The target was the ribosomal silencing factor RsfS from Chloroflexota, a protein that keeps the large and small ribosomal subunits from joining. The site covered part of its beta sheet, the neighbouring loops and a helical stretch near the C-terminus, and the binder was an antibody Fv.

Target sequence: MQKTDIPNTVKEAQTGRSLQTLSQTPSRTLTLARLAVDAAADKKAENILLLDLHDLSMVADYFVICSGSNDRQLRAIADGIDDSLRKEHKARPHHIEGSDVGGWVLMDYGDLIIHIFAPSHRAHYNLEALWAKAPVLLRMQ

Starting design: VH: QVQLVQSGAEVKKPGASVKVSCKASGYTFSFPGIHWVRQAPGQGLEWMGYIKLSNGKSKYNEKFRGKATMTSDTSASTAYMELSSLRSDDTAVYYCARLGHFQNLLAYWGQGTTVTVSS VL: DIVMTQSPSTLSASVGDRVTITCKASQDIYSFLAWYQQKPGKAPKLLISDASNLQSGVPSRFSGSGSGTEFTLTISSLQPDDFATYFCQQTNRKPPTFGQGTKLEIK

All structures and outcomes here were computed, and none was confirmed by experiment. Numbering runs sequentially along each chain rather than following an antibody scheme. Binder residues carry VH or VL, and residues without either label belong to the target. Each trial was built on and compared with the reference, meaning the best design up to that point.

In the first trial, VH N104T in CDR-H3 was predicted to bind more weakly than the starting design. The asparagine had hydrogen-bonded to the backbone of target Leu56 and Met58 while resting against Met58 and Trp131. Threonine is shorter and branched, so it probably could not reproduce those bonds, although the variant gave no reliable binding geometry to inspect.

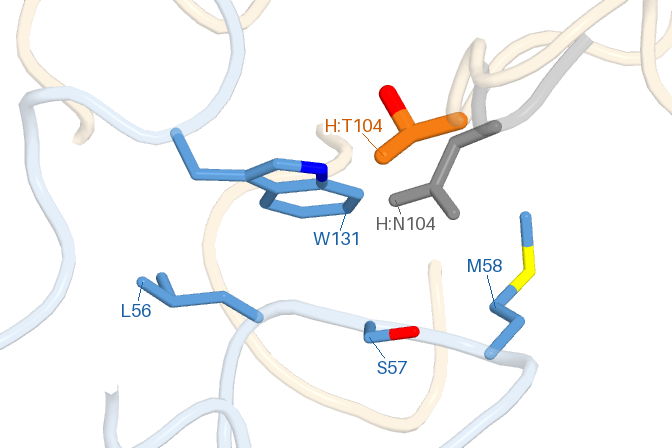
VH N104T beside target Leu56, Ser57, Met58 and Trp131, with the old side chain in gray, the new one in orange and target residues in blue. Throughout, dashed lines are the polar contacts of just the one model drawn; the text goes by what most predictions agree on, which may be fewer bonds.

The second trial, VH N104Y, was also expected to reduce affinity. The Fv could not be placed on the target with confidence. Tyrosine can form hydrogen bonds, but its hydroxyl sits beyond a bulky ring, plausibly too far out for the backbone groups that the amide had reached.

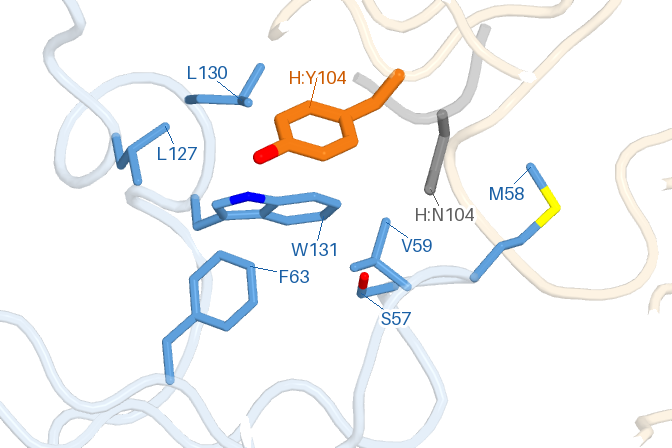
VH N104Y laid onto the earlier design's pose, among target residues including Met58, Val59, Phe63 and Trp131.

With VH F102Q, in the same loop, the third trial was predicted to bind more weakly. The phenylalanine had lain against target Trp104 and Tyr125. No dependable complex emerged with glutamine, which suggested that a flexible polar chain was a poor partner for these aromatic rings.

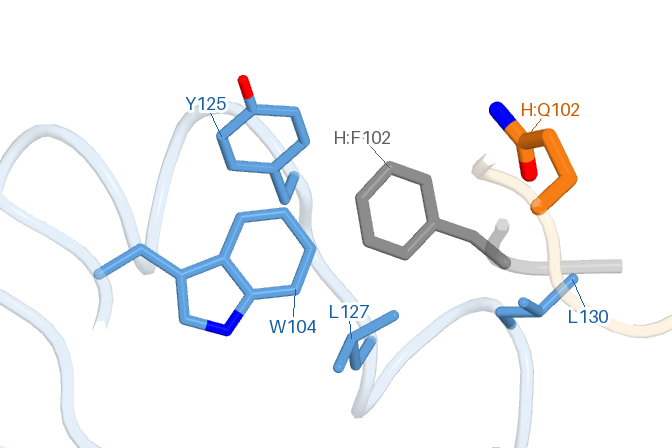
VH F102Q near target Trp104, Tyr125, Leu127 and Leu130.

VH F102N, the fourth trial, was expected to reduce affinity as well. The binding mode was again uncertain. Asparagine has the polarity of glutamine with less reach, and presumably could not cover the surface that the phenyl ring had occupied.

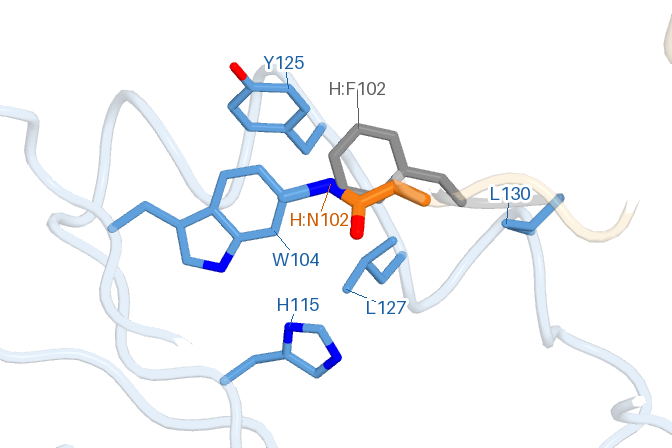
VH F102N with target Trp104, His115, Tyr125, Leu127 and Leu130.

The fifth trial made VH N104S, and the variant was predicted to bind more weakly. It too lacked a trustworthy pose. Serine was unlikely to be too bulky, so the three replacements together pointed to a need for the length and hydrogen-bonding pattern of asparagine at the Leu56 and Met58 backbone.

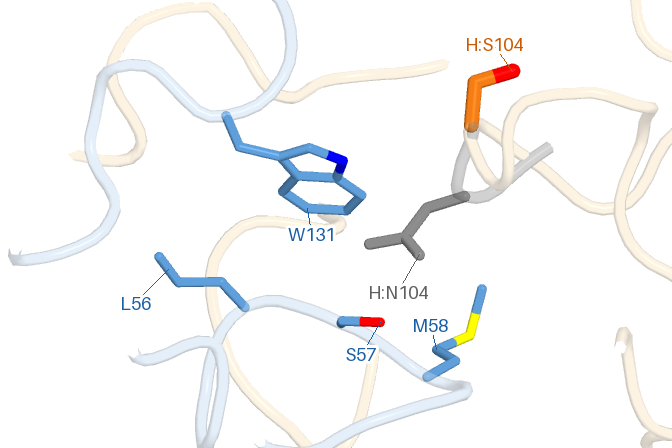
VH N104S next to target Leu56, Ser57, Met58 and Trp131.

Reduced affinity was expected from VH F102E in the sixth trial. The complex could not be modelled with confidence, but burying a carboxylate beside Trp104 and Tyr125 would probably be costly. Like the two amides, glutamate removed a large nonpolar face. The starting design remained the reference.

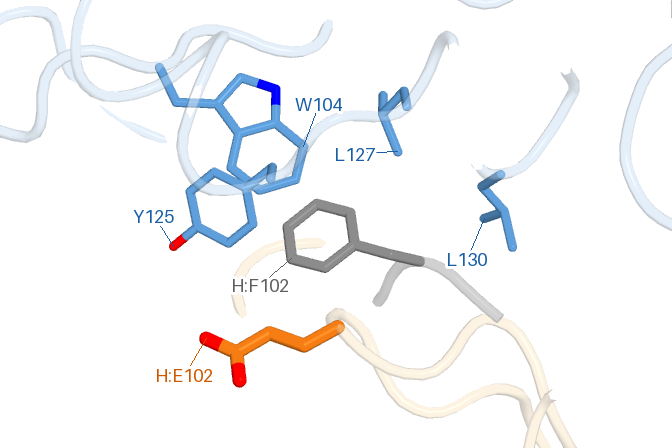
VH F102E alongside target Trp104, Tyr125, Leu127 and Leu130.

The seventh trial, VL N92F in CDR-L3, was predicted to bind more tightly and became the reference. The asparagine had hydrogen-bonded to target Lys133 through its side chain and backbone, whereas phenylalanine lay against Lys133 and Leu56. Covering the leucine and the hydrocarbon stem of the lysine may have been worth more than the polar bonds. Elsewhere, the VH Phe102 backbone gained a hydrogen bond to Trp131, while VH Trp47 lost contact with Met58 and VL Lys94 lost its bond to the Ser57 backbone.

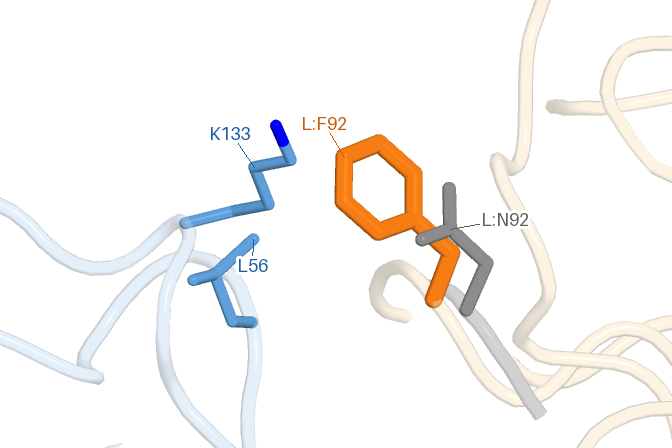
VL N92F with target Leu56 and Lys133.

In the eighth trial, VH K52R/S54Y in CDR-H2 was expected to enhance affinity greatly, and both substitutions were carried forward. Arginine kept the lysine's hydrogen bonds to the Val59 and Gly110 backbone, but formed a salt bridge with Asp108 where the reference lysine had paired with Asp111. The serine had touched His94, while tyrosine lay against His95 and Asp108 and hydrogen-bonded to the latter. VH Ser30 and the VH Phe31 backbone also gained bonds to Glu97. Fuller engagement of the sheet's acidic residues was a likely cause, though the two substitutions could not be credited separately.

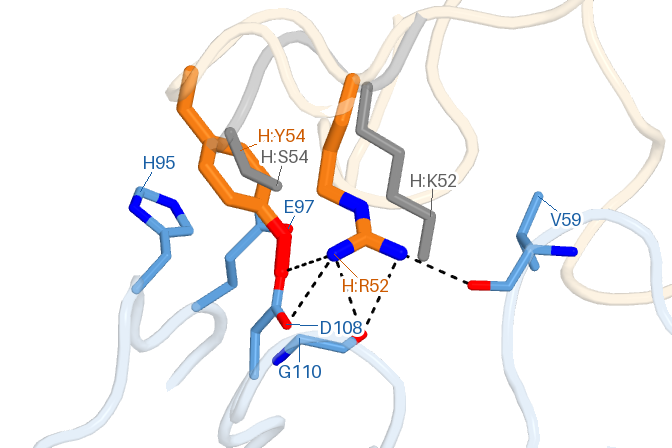
VH K52R/S54Y, with the old binder laid onto the new pose, near target Val59, His95, Glu97, Asp108 and Gly110.

The ninth trial introduced VH F29Y in CDR-H1 and was predicted to bind far more weakly. Phenylalanine had nestled against target Glu97, Gly98, Trp104 and Leu106, but tyrosine retained only Glu97. The hydrogen bonds from VH Ser30 and VH Phe31 to Glu97 disappeared too, and new contacts elsewhere, including a salt bridge from VH Arg52 to Asp111, did not compensate. The added hydroxyl apparently did not fit this partly nonpolar spot and disturbed the adjoining loop.

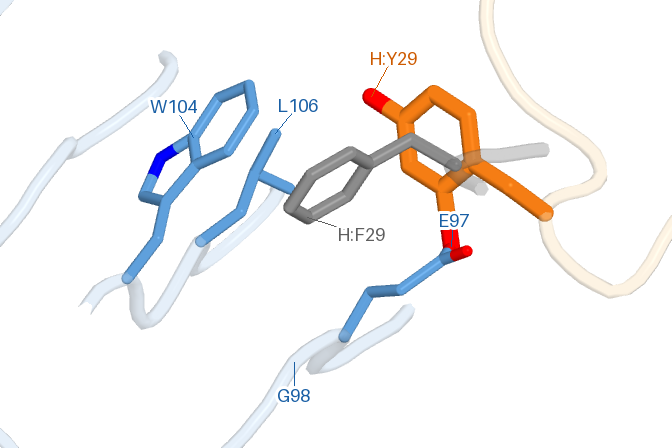
VH F29Y among target Glu97, Gly98, Trp104 and Leu106.

VH S30G was expected to reduce affinity in the tenth trial. Glycine preserved the backbone hydrogen bond to Glu97 but lost the one made by the serine hydroxyl, and a backbone bond between VL Lys94 and Leu56 also went. The hydroxyl therefore seemed useful, although extra loop flexibility could have contributed.

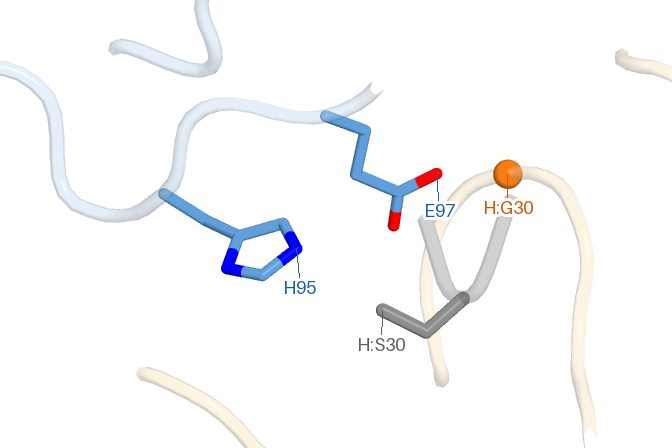
VH S30G beside target His95 and Glu97.

Tighter binding was predicted for VH F31I in the eleventh trial, making it the new reference. Isoleucine kept the backbone bond to Glu97 and the contacts with target Leu106, Asp108 and Ile113, while exchanging contact with Val59 for contact with Glu97. VH Ser30 gained a hydrogen bond to His95, and VH Phe102 lost touch with Leu127. A smaller hydrophobic side chain may have let CDR-H1 settle more comfortably on the sheet.

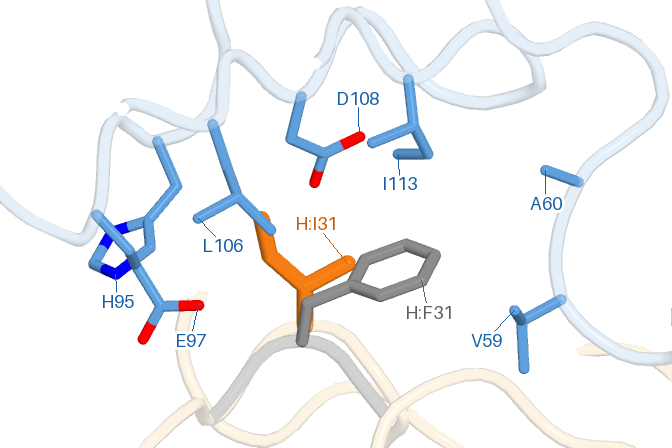
VH F31I among target residues including Val59, Glu97, Leu106, Asp108 and Ile113.

The twelfth trial, VL P96A in CDR-L3, was expected to reduce affinity sharply. Alanine touched Met58 just as proline had, so the local contact did not explain the result. The losses lay in the other chain: VH Ser30 with His95, VH Ile31 with Ile113, and VH Tyr50 with the Val59 backbone. The bulk or rigidity of proline may have helped seat this version of the Fv around Met58.

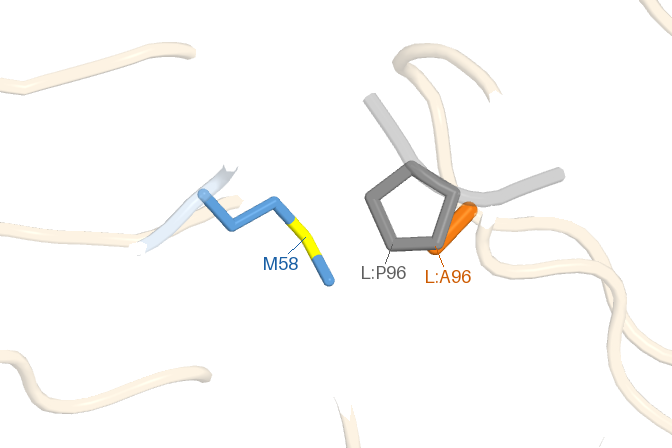
VL P96A next to target Met58.

The thirteenth trial combined VH S30T/L106F with VL P96A and was predicted to bind more tightly, so all three entered the reference. Threonine retained the serine's hydrogen bonds to His95 and Glu97. In CDR-H3, VH Leu106 had made no consistent contact, whereas phenylalanine reached Met58, which VL Ala96 also touched. VH Leu99 lost contact with that methionine, and VH Lys59 lost its salt bridge to Asp61. The new ring might have filled room left by the proline, which would explain why a substitution so costly alone was tolerated here, but the individual contributions were not isolated.

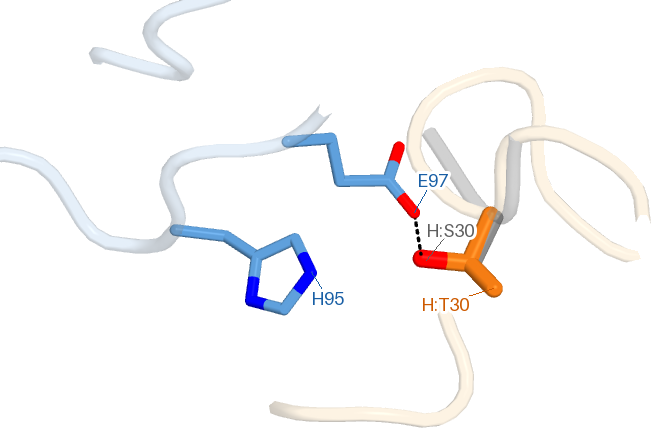
VH S30T with target His95 and Glu97.

In the fourteenth trial, VH T30S/Y54S with VL F92N restored three starting residues and was predicted to bind much more weakly. VH Ser30 held Glu97 but no longer bonded to His95. VH Ser54 touched His95 without the tyrosine's contacts to His94 and Asp108, and VL Asn92 only grazed Leu56 and Lys133. VH Tyr50 also lost its hold on Met58 and Val59. The result agreed with the earlier gains involving these aromatic residues, without showing which reversal cost most.

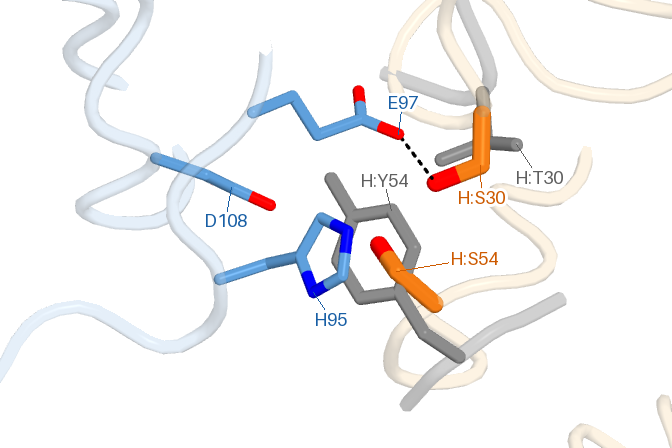
VH T30S/Y54S, with the old binder laid onto the new pose, beside target His95, Glu97 and Asp108.

VH H35I, the fifteenth trial, was expected to reduce affinity. Both side chains at this CDR-H1 position touched Met58, but the Fv shifted on the target. VH Arg52 gained contacts with Met58 and Ala60, while VH Phe29 came away from target Glu97, Trp104 and Leu106. Replacing a flat ring with a branched chain may have altered the fit around the methionine enough to disturb the other end of the loop.

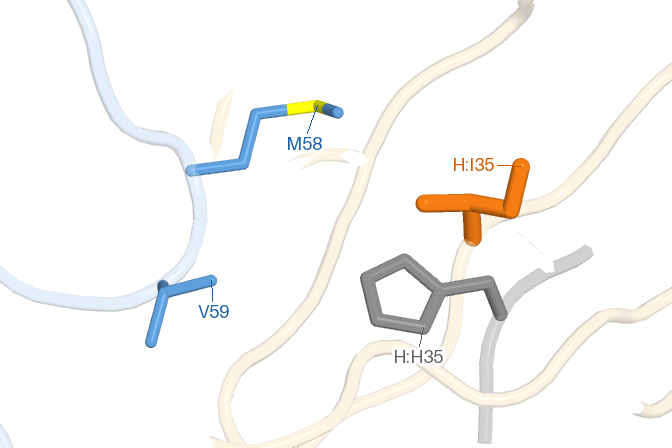
VH H35I near target Met58 and Val59.

For the sixteenth trial, VH T30S/P32F, far weaker binding was predicted. Phenylalanine made firm contact with Val59, which the proline had only brushed. However, VH Ser30 lacked the threonine's bonds to His95 and Glu97, and VH Phe29 left its patch on the sheet. Since serine had bonded to those residues in earlier designs, a change in loop shape on replacing the proline was the likelier cause, though it was not tested alone.

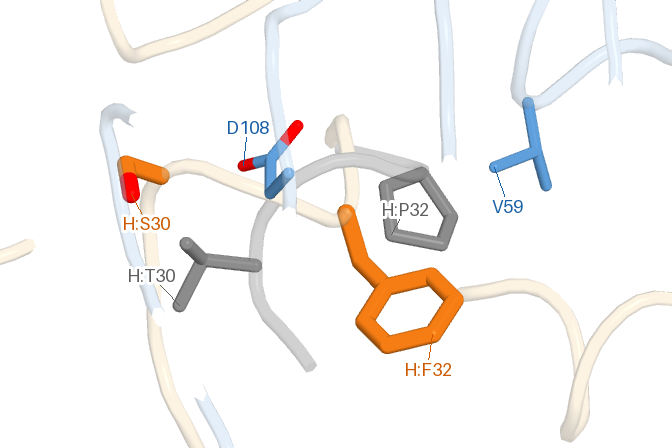
VH T30S/P32F, with the old binder laid onto the new pose, near target Val59 and Asp108.

The seventeenth trial, VH F29S/I31F/K57Q, was expected to reduce affinity greatly. VH Ser29 hydrogen-bonded to Glu97 but gave up the ring's contacts with target Trp104 and Leu106. VH Phe31 touched only Val59 and Ile113, without the isoleucine's broad footing on the sheet or its backbone bond to Glu97. In CDR-H2, VH Gln57 scarcely reached Gly110 and Asp111, and the lysine's salt bridge to Asp111 was gone. Any of these losses could have contributed.

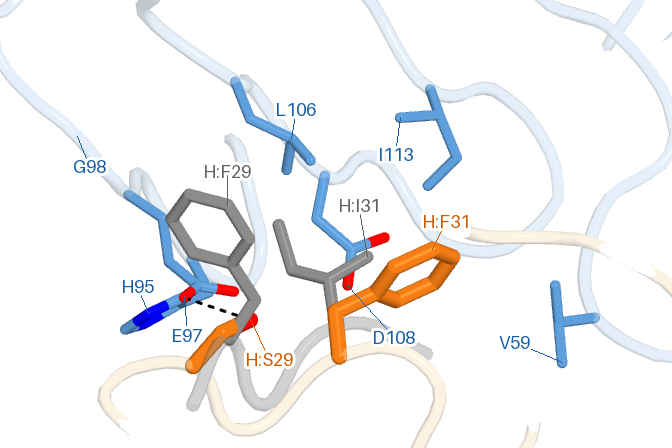
VH F29S/I31F among target residues including Val59, Glu97, Leu106 and Ile113.

The best design overall came from the thirteenth trial. It carried VH S30T/F31I/K52R/S54Y/L106F and VL N92F/P96A, had a confidently modelled interface, and was predicted to bind far more tightly than the start.

Final design: VH: QVQLVQSGAEVKKPGASVKVSCKASGYTFTIPGIHWVRQAPGQGLEWMGYIRLYNGKSKYNEKFRGKATMTSDTSASTAYMELSSLRSDDTAVYYCARLGHFQNLFAYWGQGTTVTVSS VL: DIVMTQSPSTLSASVGDRVTITCKASQDIYSFLAWYQQKPGKAPKLLISDASNLQSGVPSRFSGSGSGTEFTLTISSLQPDDFATYFCQQTFRKPATFGQGTKLEIK

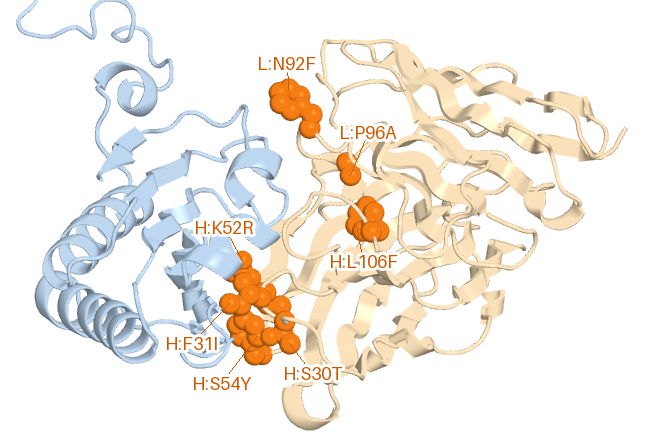
The whole final complex, with the target in pale blue, the binder in pale orange and side chains that differ from the start as orange spheres.

Overall, the predictions favored a binder that enclosed target Met58 in rings, here VH His35, VH Trp47, VH Tyr50 and VH Phe106, while an asparagine at VH 104 bonded to the backbone of the same target loop. They favored phenylalanine at VH 29 and VH 102 against target Trp104 and Leu106, a compact hydrophobic residue at VH 31, and phenylalanine at VL 92 across Leu56 and Lys133. The acidic part of the site was best served by hydrogen-bond donors and positive charge: a small hydroxyl side chain at VH 30 for Glu97, arginine at VH 52 together with tyrosine at VH 54 for Asp108, and lysine at VH 57 for Asp111.

The predictions disfavored amide or acidic residues at VH 102, serine, threonine or tyrosine at VH 104, tyrosine at VH 29, glycine at VH 30 and isoleucine at VH 35. Prolines called for care, since the variant lacking VH Pro32 fared poorly and alanine at VL 96 was favored only alongside VH S30T/L106F. A new local contact did not pay off in any variant where CDR-H1 lost its hold on the sheet around Glu97.